# Side-chain replacements in a nanobody designed against an acyl carrier protein

The target was an acyl carrier protein from Rhodospirillales.

Target sequence: MHTLKRLMNVFSTVLEIDDETTIKNLEYNTIPKWDSVGHMQLIAAIETEFDILMETEQIIDMNCFDMACSILGDHGIDNITRK

Starting nanobody (numbered sequentially, not by an antibody scheme): QVQLQESGGGLVQPGGSLRLSCAASGLTSKYYAMSWYRQAPGKERELVATTLLLRDLSQYADSVKGRFTISRDNAKNTVSLQMNSLKPEDTAVYYCNLRGLASGSVAEYWGQGTQVTVSS

Here is the predicted structure of the unmutated complex.
């Protein structure tokens, strides 16, 4: 899935984690790189990759990879190949 | 091409105030996190404050909450750090940082740093 892989790559790049299973099970503030500051950098990276502006509530609620997928879905970004 | 220019450091007495500024040029996107870090002698660089360039959503280190305020001027791509109620432990070199994603990889830029000294 192109959208899922693109999002996985954003998490991997920003949080410096290569293992996809680890990323899928990861939660906010359970590793050093995903603290409050890392969260803001992750948000900026997701917005860059998908050219969206997340709402404040979405930013606050994004505590795991699956929630990030749900937020992209709310912005109409599902299984769509990005150029 | 992206360049960060810091200003506003100096010497101040405890309880005093300083305002740091960081101007970014050469940006190709507005989807960046802009941050202030600081490093005291013999210590690791630590985050002080961060904000998103496009909206008013900011985060602070616990040690500066209530005393420091990060603010943005989107027209100038400038981020400022207002530092009030300064303490000797705030003495450090303060660095501006810009981080975002470009072409599938992290683009990160640092300023050269500005010295803040809080001394009686």
């Amino acid at each position: 899935m192109h959208t899922l892989k693109r999002l996985m790559n954003v998490f991997s790049t920003v949080l410096e984690i290569d293992d996809e299973t680890t990323i899928k099970n990861l939660e906010y503030n359970t590793i050093p790189k995903w603290d409050s500051v890392g969260h803001m950098q992750l948000i900026a990276a997701i917005e860059t990759e998908f050219d969206i502006l997340m709402e404040t509530e979405q930013i606050i609620d994004m505590n795991c990879f699956d929630m990030a997928c749900s937020i992209l879905g709310d912005h109409g970004i599902d299984n769509i190949t990005r150029k | 091409q992206v360049q960060l220019q810091e200003s506003g450091g100096g010497l101040v007495q405890p309880g005093g105030s300083l305002r740091l500024s960081c101007a970014a040029s050469g940006l190709t996107s507005k989807y960046y996190a802009m941050s202030w870090y600081r490093q005291a002698p013999g210590k690791e660089r630590e985050l002080v404050a961060t904000t998103l360039l496009l909206r008013d959503l900011s985060q602070y280190a616990d040690s500066v909450k209530g005393r420091f305020t990060i603010s943005r001027d989107n027209a100038k791509n400038t981020v400022s750090l207002q530092m009030n109620s300064l303490k000797p432990e705030d003495t450090a070199v303060y660095y501006c940082n810009l981080r975002g994603l470009a072409s599938g990889s992290v683009a990160e830029y640092w300023g050269q740093g500005t010295q803040v000294t809080v001394s009686s």

All structures and outcomes are model predictions, and experiments might show otherwise.

## 1. A102L

The A102L variant was predicted to be an impaired binder. A102, in the binder's CDR3, had made no steady contact with the target, and the leucine variant could not be placed reliably. The contacts did not explain the decline, and the starting design remained the running best.

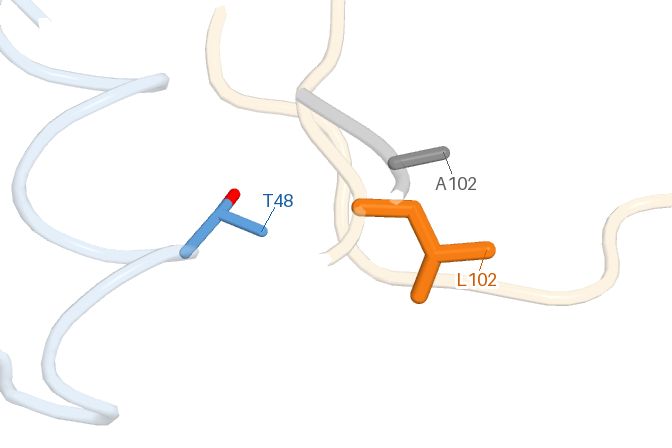
A102L near target T48, overlaid on the earlier design's pose, with the old side chain gray, the new one orange and target residues blue. These views use one predicted model apiece and draw its polar contacts as dashes; some don't hold up in repeat predictions, and the text doesn't count them.

## 2. L57F

Carrying L57F, the binder improved in predicted binding. In CDR2, leucine had rested against target M40 and I59. Phenylalanine kept both and also reached target T56 and I60, although binder Q59 lost its packing against target S36. The larger ring probably covered this mostly hydrophobic patch more fully. The variant became the running best.

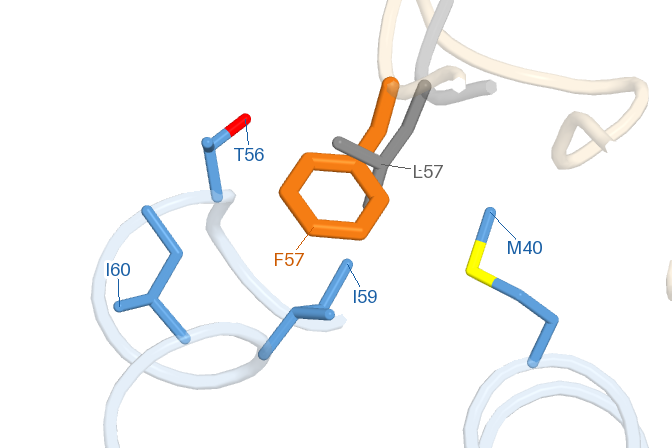
L57F with target M40, T56, I59 and I60.

## 3. Y32N, T51W and Q59D

Under Y32N, T51W and Q59D, modelled binding was far worse. Binder Y32 (CDR1), T51 and Q59 (both CDR2) had only grazed target A44, M40 and S36, respectively. No dependable binding geometry emerged, so the loss could not be assigned to any one replacement. None was kept.

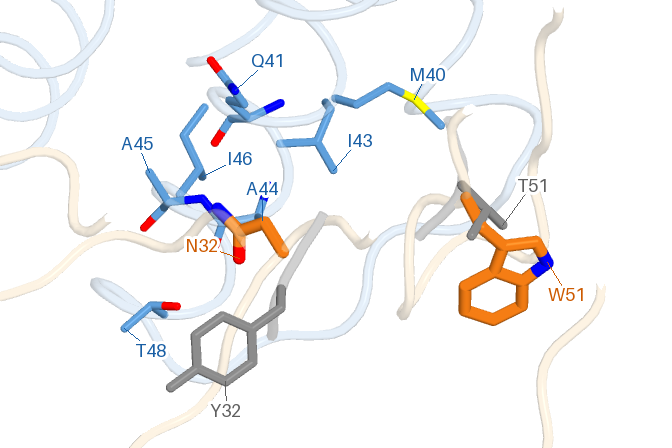
Y32N and T51W overlaid on the earlier pose, near target M40, Q41, A44 and their neighbors.

## 4. R99E

The R99E variant's computed affinity was far lower than that of the running best. The CDR3 arginine had lain against target Q41 and hydrogen-bonded to it, whereas the glutamate variant had no well-defined placement. A negative charge may have been unwelcome on this acidic target, whose E16 lay nearby. The replacement was dropped.

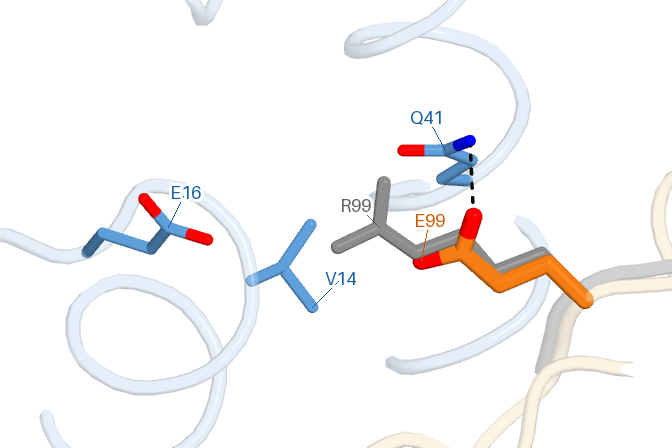
R99E with target V14, E16 and Q41.

## 5. Y31N and R99V

The variant with Y31N and R99V was predicted to be an improved binder. In CDR1, tyrosine had contacted target E47, T48 and L53 and hydrogen-bonded to D51. Asparagine instead touched target A44, hydrogen-bonded to E47 and made a backbone hydrogen bond with T48. Binder K30 newly met target T48 and D51, forming a salt bridge with the latter, perhaps because the ring had made way.

Binder V99 still lay against target Q41, which suggested that the arginine's hydrogen bond was dispensable. The shares of the two replacements were not separated, and both entered the running best.

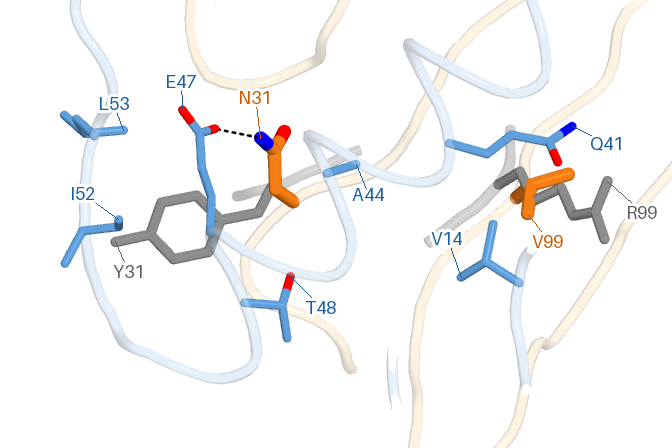
Y31N and R99V with target Q41, A44, E47, T48 and surrounding residues.

## 6. Y32I and L101K

With Y32I and L101K, the binder was greatly impaired in predicted binding. Binder position 32 still only brushed target A44. In CDR3, leucine had contacted target A45, whereas lysine met T48 and formed a salt bridge with E49 but approached the like-charged R6. The binder shifted, and its K30 lost contact with target T48 and D51, salt bridge included. Repulsion and displacement may have outweighed the new ion pair. Neither replacement was retained.

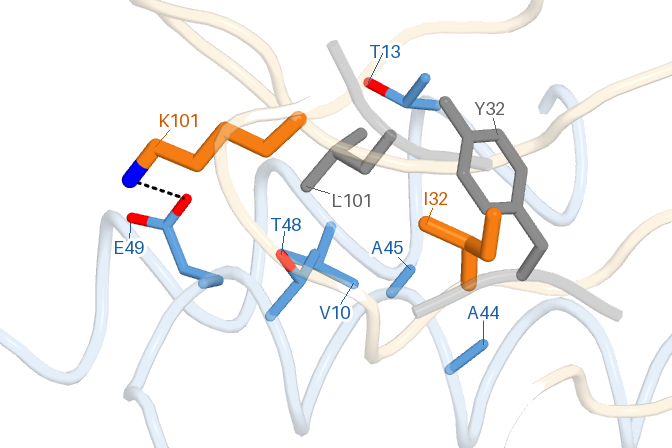
L101K and Y32I with target V10, T13, A44, A45, T48 and E49.

## 7. N31S, L52M and L101Y

Under N31S, L52M and L101Y, computed binding was better. Binder S31 preserved the asparagine's interactions and added packing against target E47. In CDR2, methionine kept the leucine's contacts with target M40 and A44 and extended to I43. Binder Y101 spread from target A45 to V10, T13 and E49.

Elsewhere, binder K30 gained target I52 and L53, binder T50 gained target S36, and binder L54 lost target L53. Broader coverage of the helical surface by a flexible chain and an aromatic ring plausibly helped, though no replacement was tested alone. All three were carried into the running best.

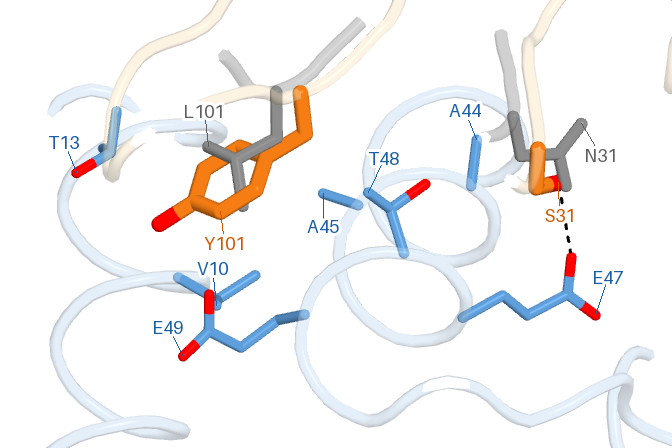
L101Y and N31S with target V10, T13, A44, A45, E47, T48 and E49.

## 8. R55F

The R55F variant's predicted affinity fell far below that of the running best. The CDR2 arginine had formed a salt bridge with target E47, hydrogen-bonded to the M54 backbone and leaned on I59. Phenylalanine, which has neither a charge nor a side-chain hydrogen-bond donor, held no steady contact. Losing this polar anchor was the likely cause, and arginine was retained.

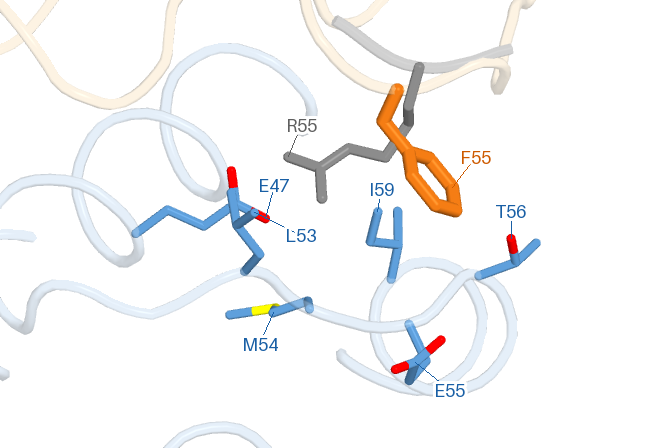
R55F with target E47, M54, I59 and neighboring residues.

## 9. Y32A and Y101R

The variant with Y32A and Y101R was predicted to be a severely impaired binder. Binder position 32 remained marginal to target A44. Arginine gave up the tyrosine's contacts with target V10, T13, A45 and E49, instead touching T48 and hydrogen-bonding to its backbone. The pose moved. Binder S31 gained target T48 and binder V106 gained target A45, but binder K30 lost target I52 and the D51 salt bridge.

As in variant 6, a cation seemed ill suited to binder position 101, although both variants also replaced Y32. The running best stood.

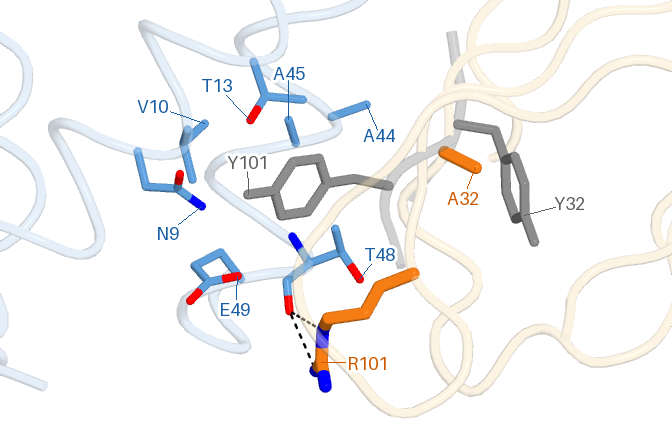
Y101R and Y32A with target V10, T13, A44, A45, T48, E49 and nearby N9.

## 10. Y32F and Q59L

Carrying Y32F and Q59L, the binder was much weaker in modelled binding. Binder F32 skimmed target A44, and binder L59 contacted target S36 and M40, as their predecessors had. Binder L54 and Y101 gained target L53 and V14, respectively, while binder K30 lost target I52 and the D51 salt bridge. That loss may have contributed, but contacts at the replaced positions offered no explanation. Both replacements were discarded.

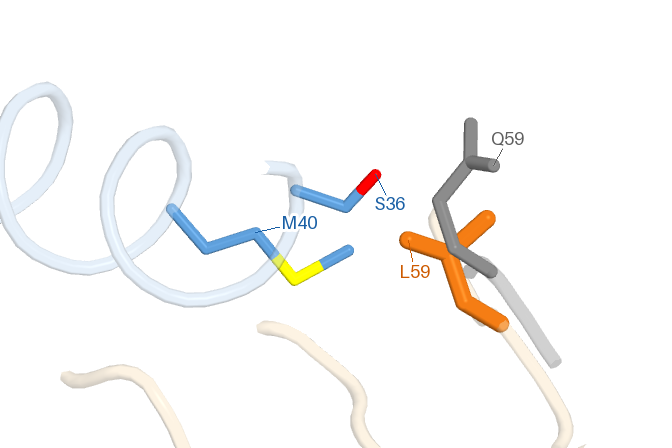
Q59L with target S36 and M40.

## 11. K30R, S31F and V99R

Under K30R, S31F and V99R, predicted binding was far worse. These replaced the binder's salt-bridge partner for target D51, its serine bonded to target E47 and T48, and its valine against target Q41. The resulting complex was too uncertain to interpret. Each new side chain was larger, so crowding was possible, but none was singled out or kept.

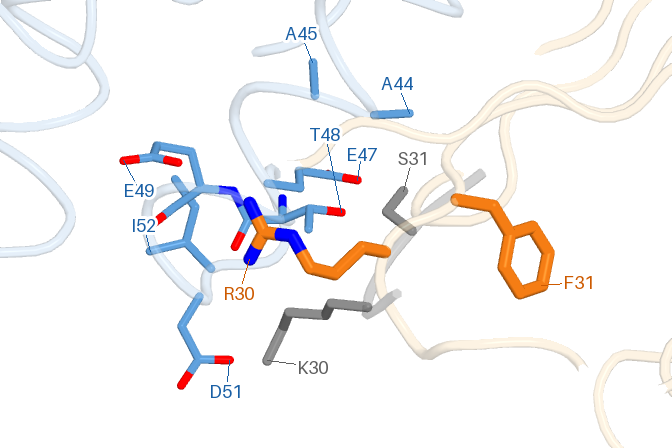
K30R and S31F overlaid on the earlier pose, near target E47, T48, D51 and their neighbors.

## 12. R55K

The R55K variant's computed affinity was about the same as that of the running best. Lysine reproduced the salt bridge with target E47, the hydrogen bond to the M54 backbone and the contact with I59. Binder S29 gained a hydrogen bond to target T48 and binder Y101 reached target V14, while binder K30 lost its packing against target D51, I52 and L53. Together with R55F, this suggested that the position needed a long, positively charged side chain. The running best kept its arginine.

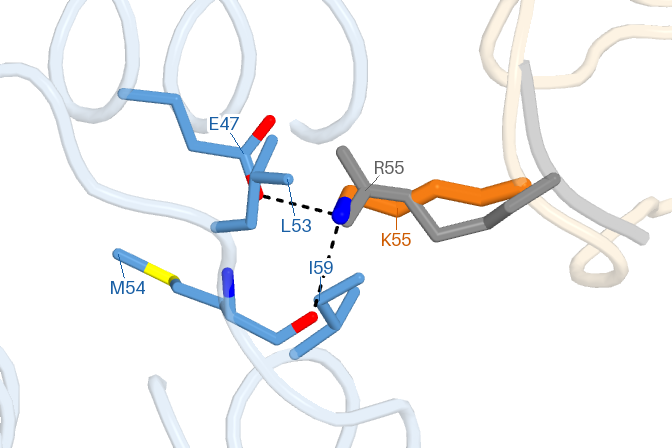
R55K with target E47, L53, M54 and I59.

## 13. S29Y

The S29Y variant was predicted to be a greatly impaired binder. The CDR1 serine had lightly touched target T48, and tyrosine found no lasting partner. Binder Y101 gained target V14, and binder K30 lost its packing against target D51, I52 and L53. Those same changes had accompanied R55K without a penalty, so the contacts did not account for the drop. The ring may have disturbed the loop, and it was not retained.

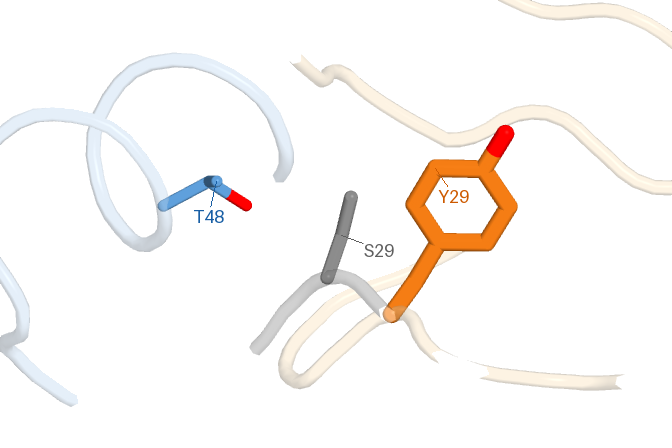
S29Y with target T48.

## 14. T50W and V106H

With T50W and V106H, the binder was markedly impaired in predicted binding. The CDR2 threonine had contacted target S36, V37 and M40, and tryptophan lost V37 despite its size. In CDR3, histidine left the valine's site on target T13 and V14 for Q41. Binder K30 and Q59 also lost target I52 and S36, respectively. Compact side chains may have fitted these sites better, though the two effects were not separated. Neither replacement was adopted.

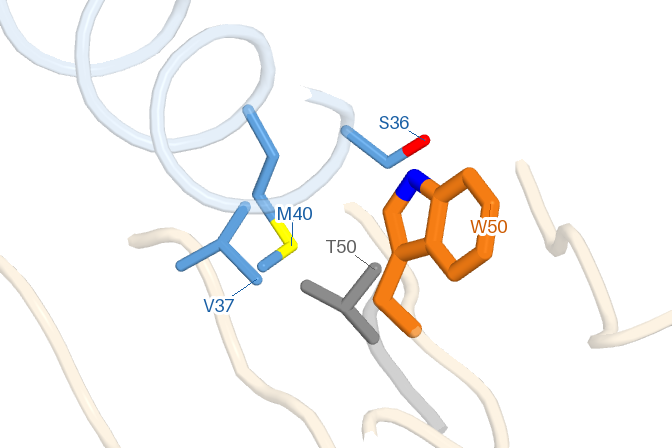
T50W with target S36, V37 and M40.

## 15. S31R, A33L and Y101H

Under S31R, A33L and Y101H, modelled binding was far worse, and the binder could not be positioned with confidence. In CDR1, S31 had bonded to target E47 and T48, and A33 had sat against target M40 and Q41. Enlarging them may have caused crowding, while histidine may have covered less of the target than binder Y101 had. The running best was unchanged.

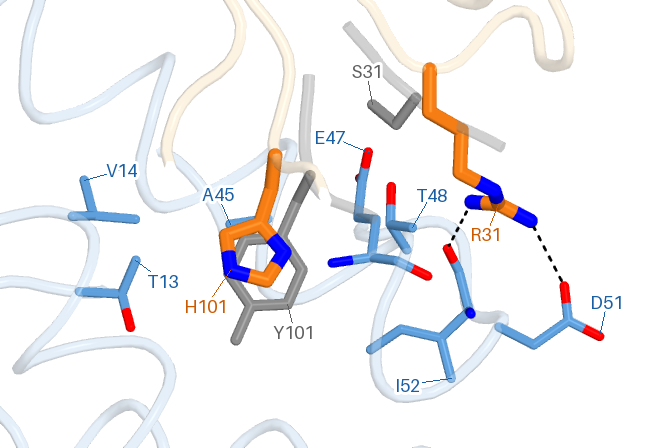
S31R and Y101H with target T13, V14, A45, E47, T48, D51 and I52.

## 16. S31F

The S31F variant's predicted affinity was lower than that of the running best. Phenylalanine lay against target A44, E47, T48 and I52, but the hydrogen bonds to E47 and T48 disappeared. Binder K30 lost target I52 and the D51 salt bridge, while binder Y101 gained target T48. The added packing apparently did not repay the lost polar interactions, and serine was retained. The milder decline than in variant 11 implied that K30R, V99R or both had added to the loss there.

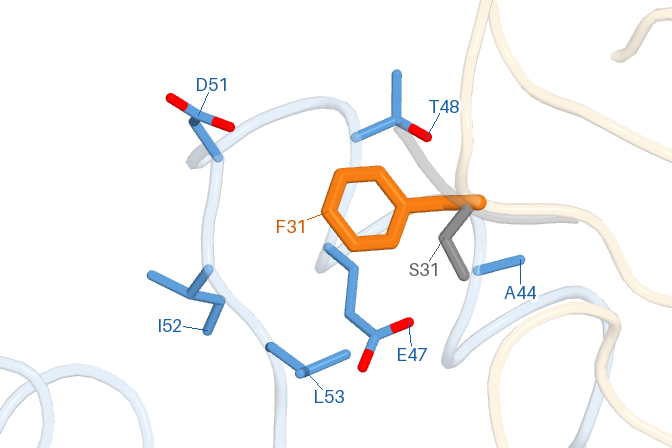
S31F with target A44, E47, T48, D51, I52 and L53.

## 17. K30R, S31I and M52L

The variant with K30R, S31I and M52L was predicted to be a much poorer binder, with no trustworthy pose. Isoleucine lacked the hydroxyl of binder S31, and leucine at binder position 52 had earlier fallen short of target I43. Arginine kept the charge of binder K30 but changed its shape. The individual effects were unresolved, and all three were dropped.

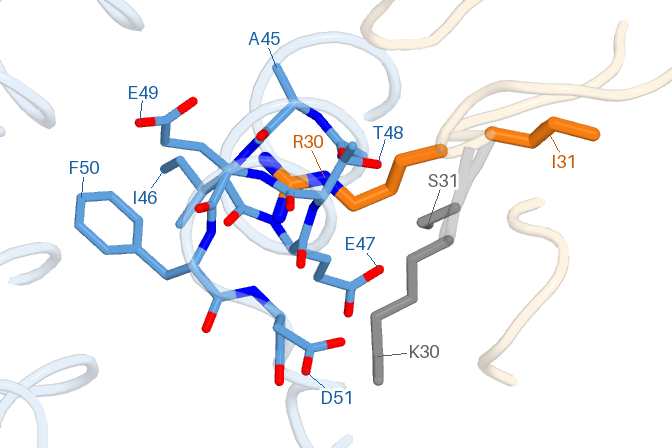
K30R and S31I overlaid on the earlier pose, near target A44, E47, T48, D51 and their neighbors.

## 18. T51L, M52F and Q59F

Carrying T51L, M52F and Q59F, the binder was far weaker in computed binding. All three CDR2 residues had bordered target M40, T51 only slightly. Binder M52 had also reached target I43 and A44, and binder Q59 had touched target S36. Added bulk may have overfilled this region, but the variant's placement was too uncertain to show it. None was carried forward.

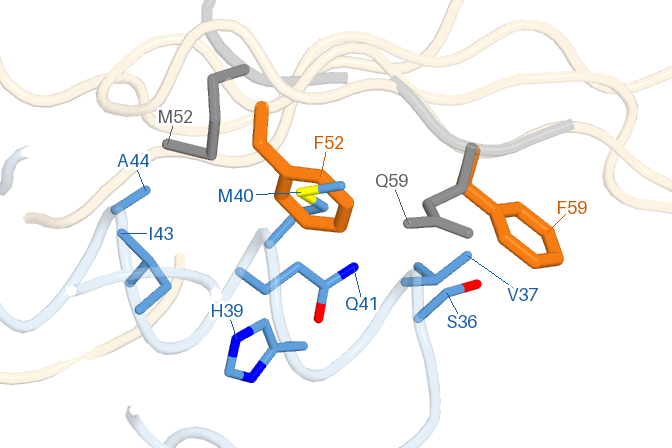
M52F and Q59F overlaid on the earlier pose, near target S36, M40, I43, A44 and their neighbors.

## The best design and what the target favored

Variant 7 was the overall best. It differed from the start by Y31S, L52M, L57F, R99V and L101Y, and it was predicted to bind far better, with a confidently modelled interface.

Final sequence: QVQLQESGGGLVQPGGSLRLSCAASGLTSKSYAMSWYRQAPGKERELVATTMLLRDFSQYADSVKGRFTISRDNAKNTVSLQMNSLKPEDTAVYYCNLVGYASGSVAEYWGQGTQVTVSS

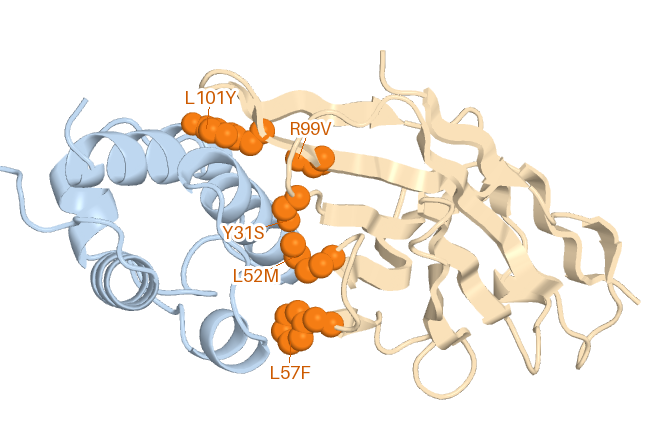
The final complex, with the target pale blue, the binder pale orange and side chains that differ from the start as orange spheres.

The predictions favored nonpolar coverage of the target's helices. Binder F57 covered target M40, I59 and I60, and was the only replacement to improve predicted binding on its own. Flexible binder M52 reached target M40, I43 and A44, and aromatic Y101 spanned target V10, T13, A45 and E49. Compact binder A33, T50, V99 and V106 filled in around target V37, M40, Q41, T13 and V14, with framework L47 also against target V37.

The target's acidic residues favored precisely placed polar partners: arginine or lysine at binder position 55 for target E47, binder K30 for target D51, and a small hydrogen-bonding residue at binder position 31 for target E47 and T48.

The predictions disfavored aromatic replacements at binder positions 29, 31 and 55, glutamate at 99 and leucine at 102. Cations at 101, added bulk at 33, 50 or 51, and any replacement of Y32 or Q59 also fared badly, although these were tested only in combination.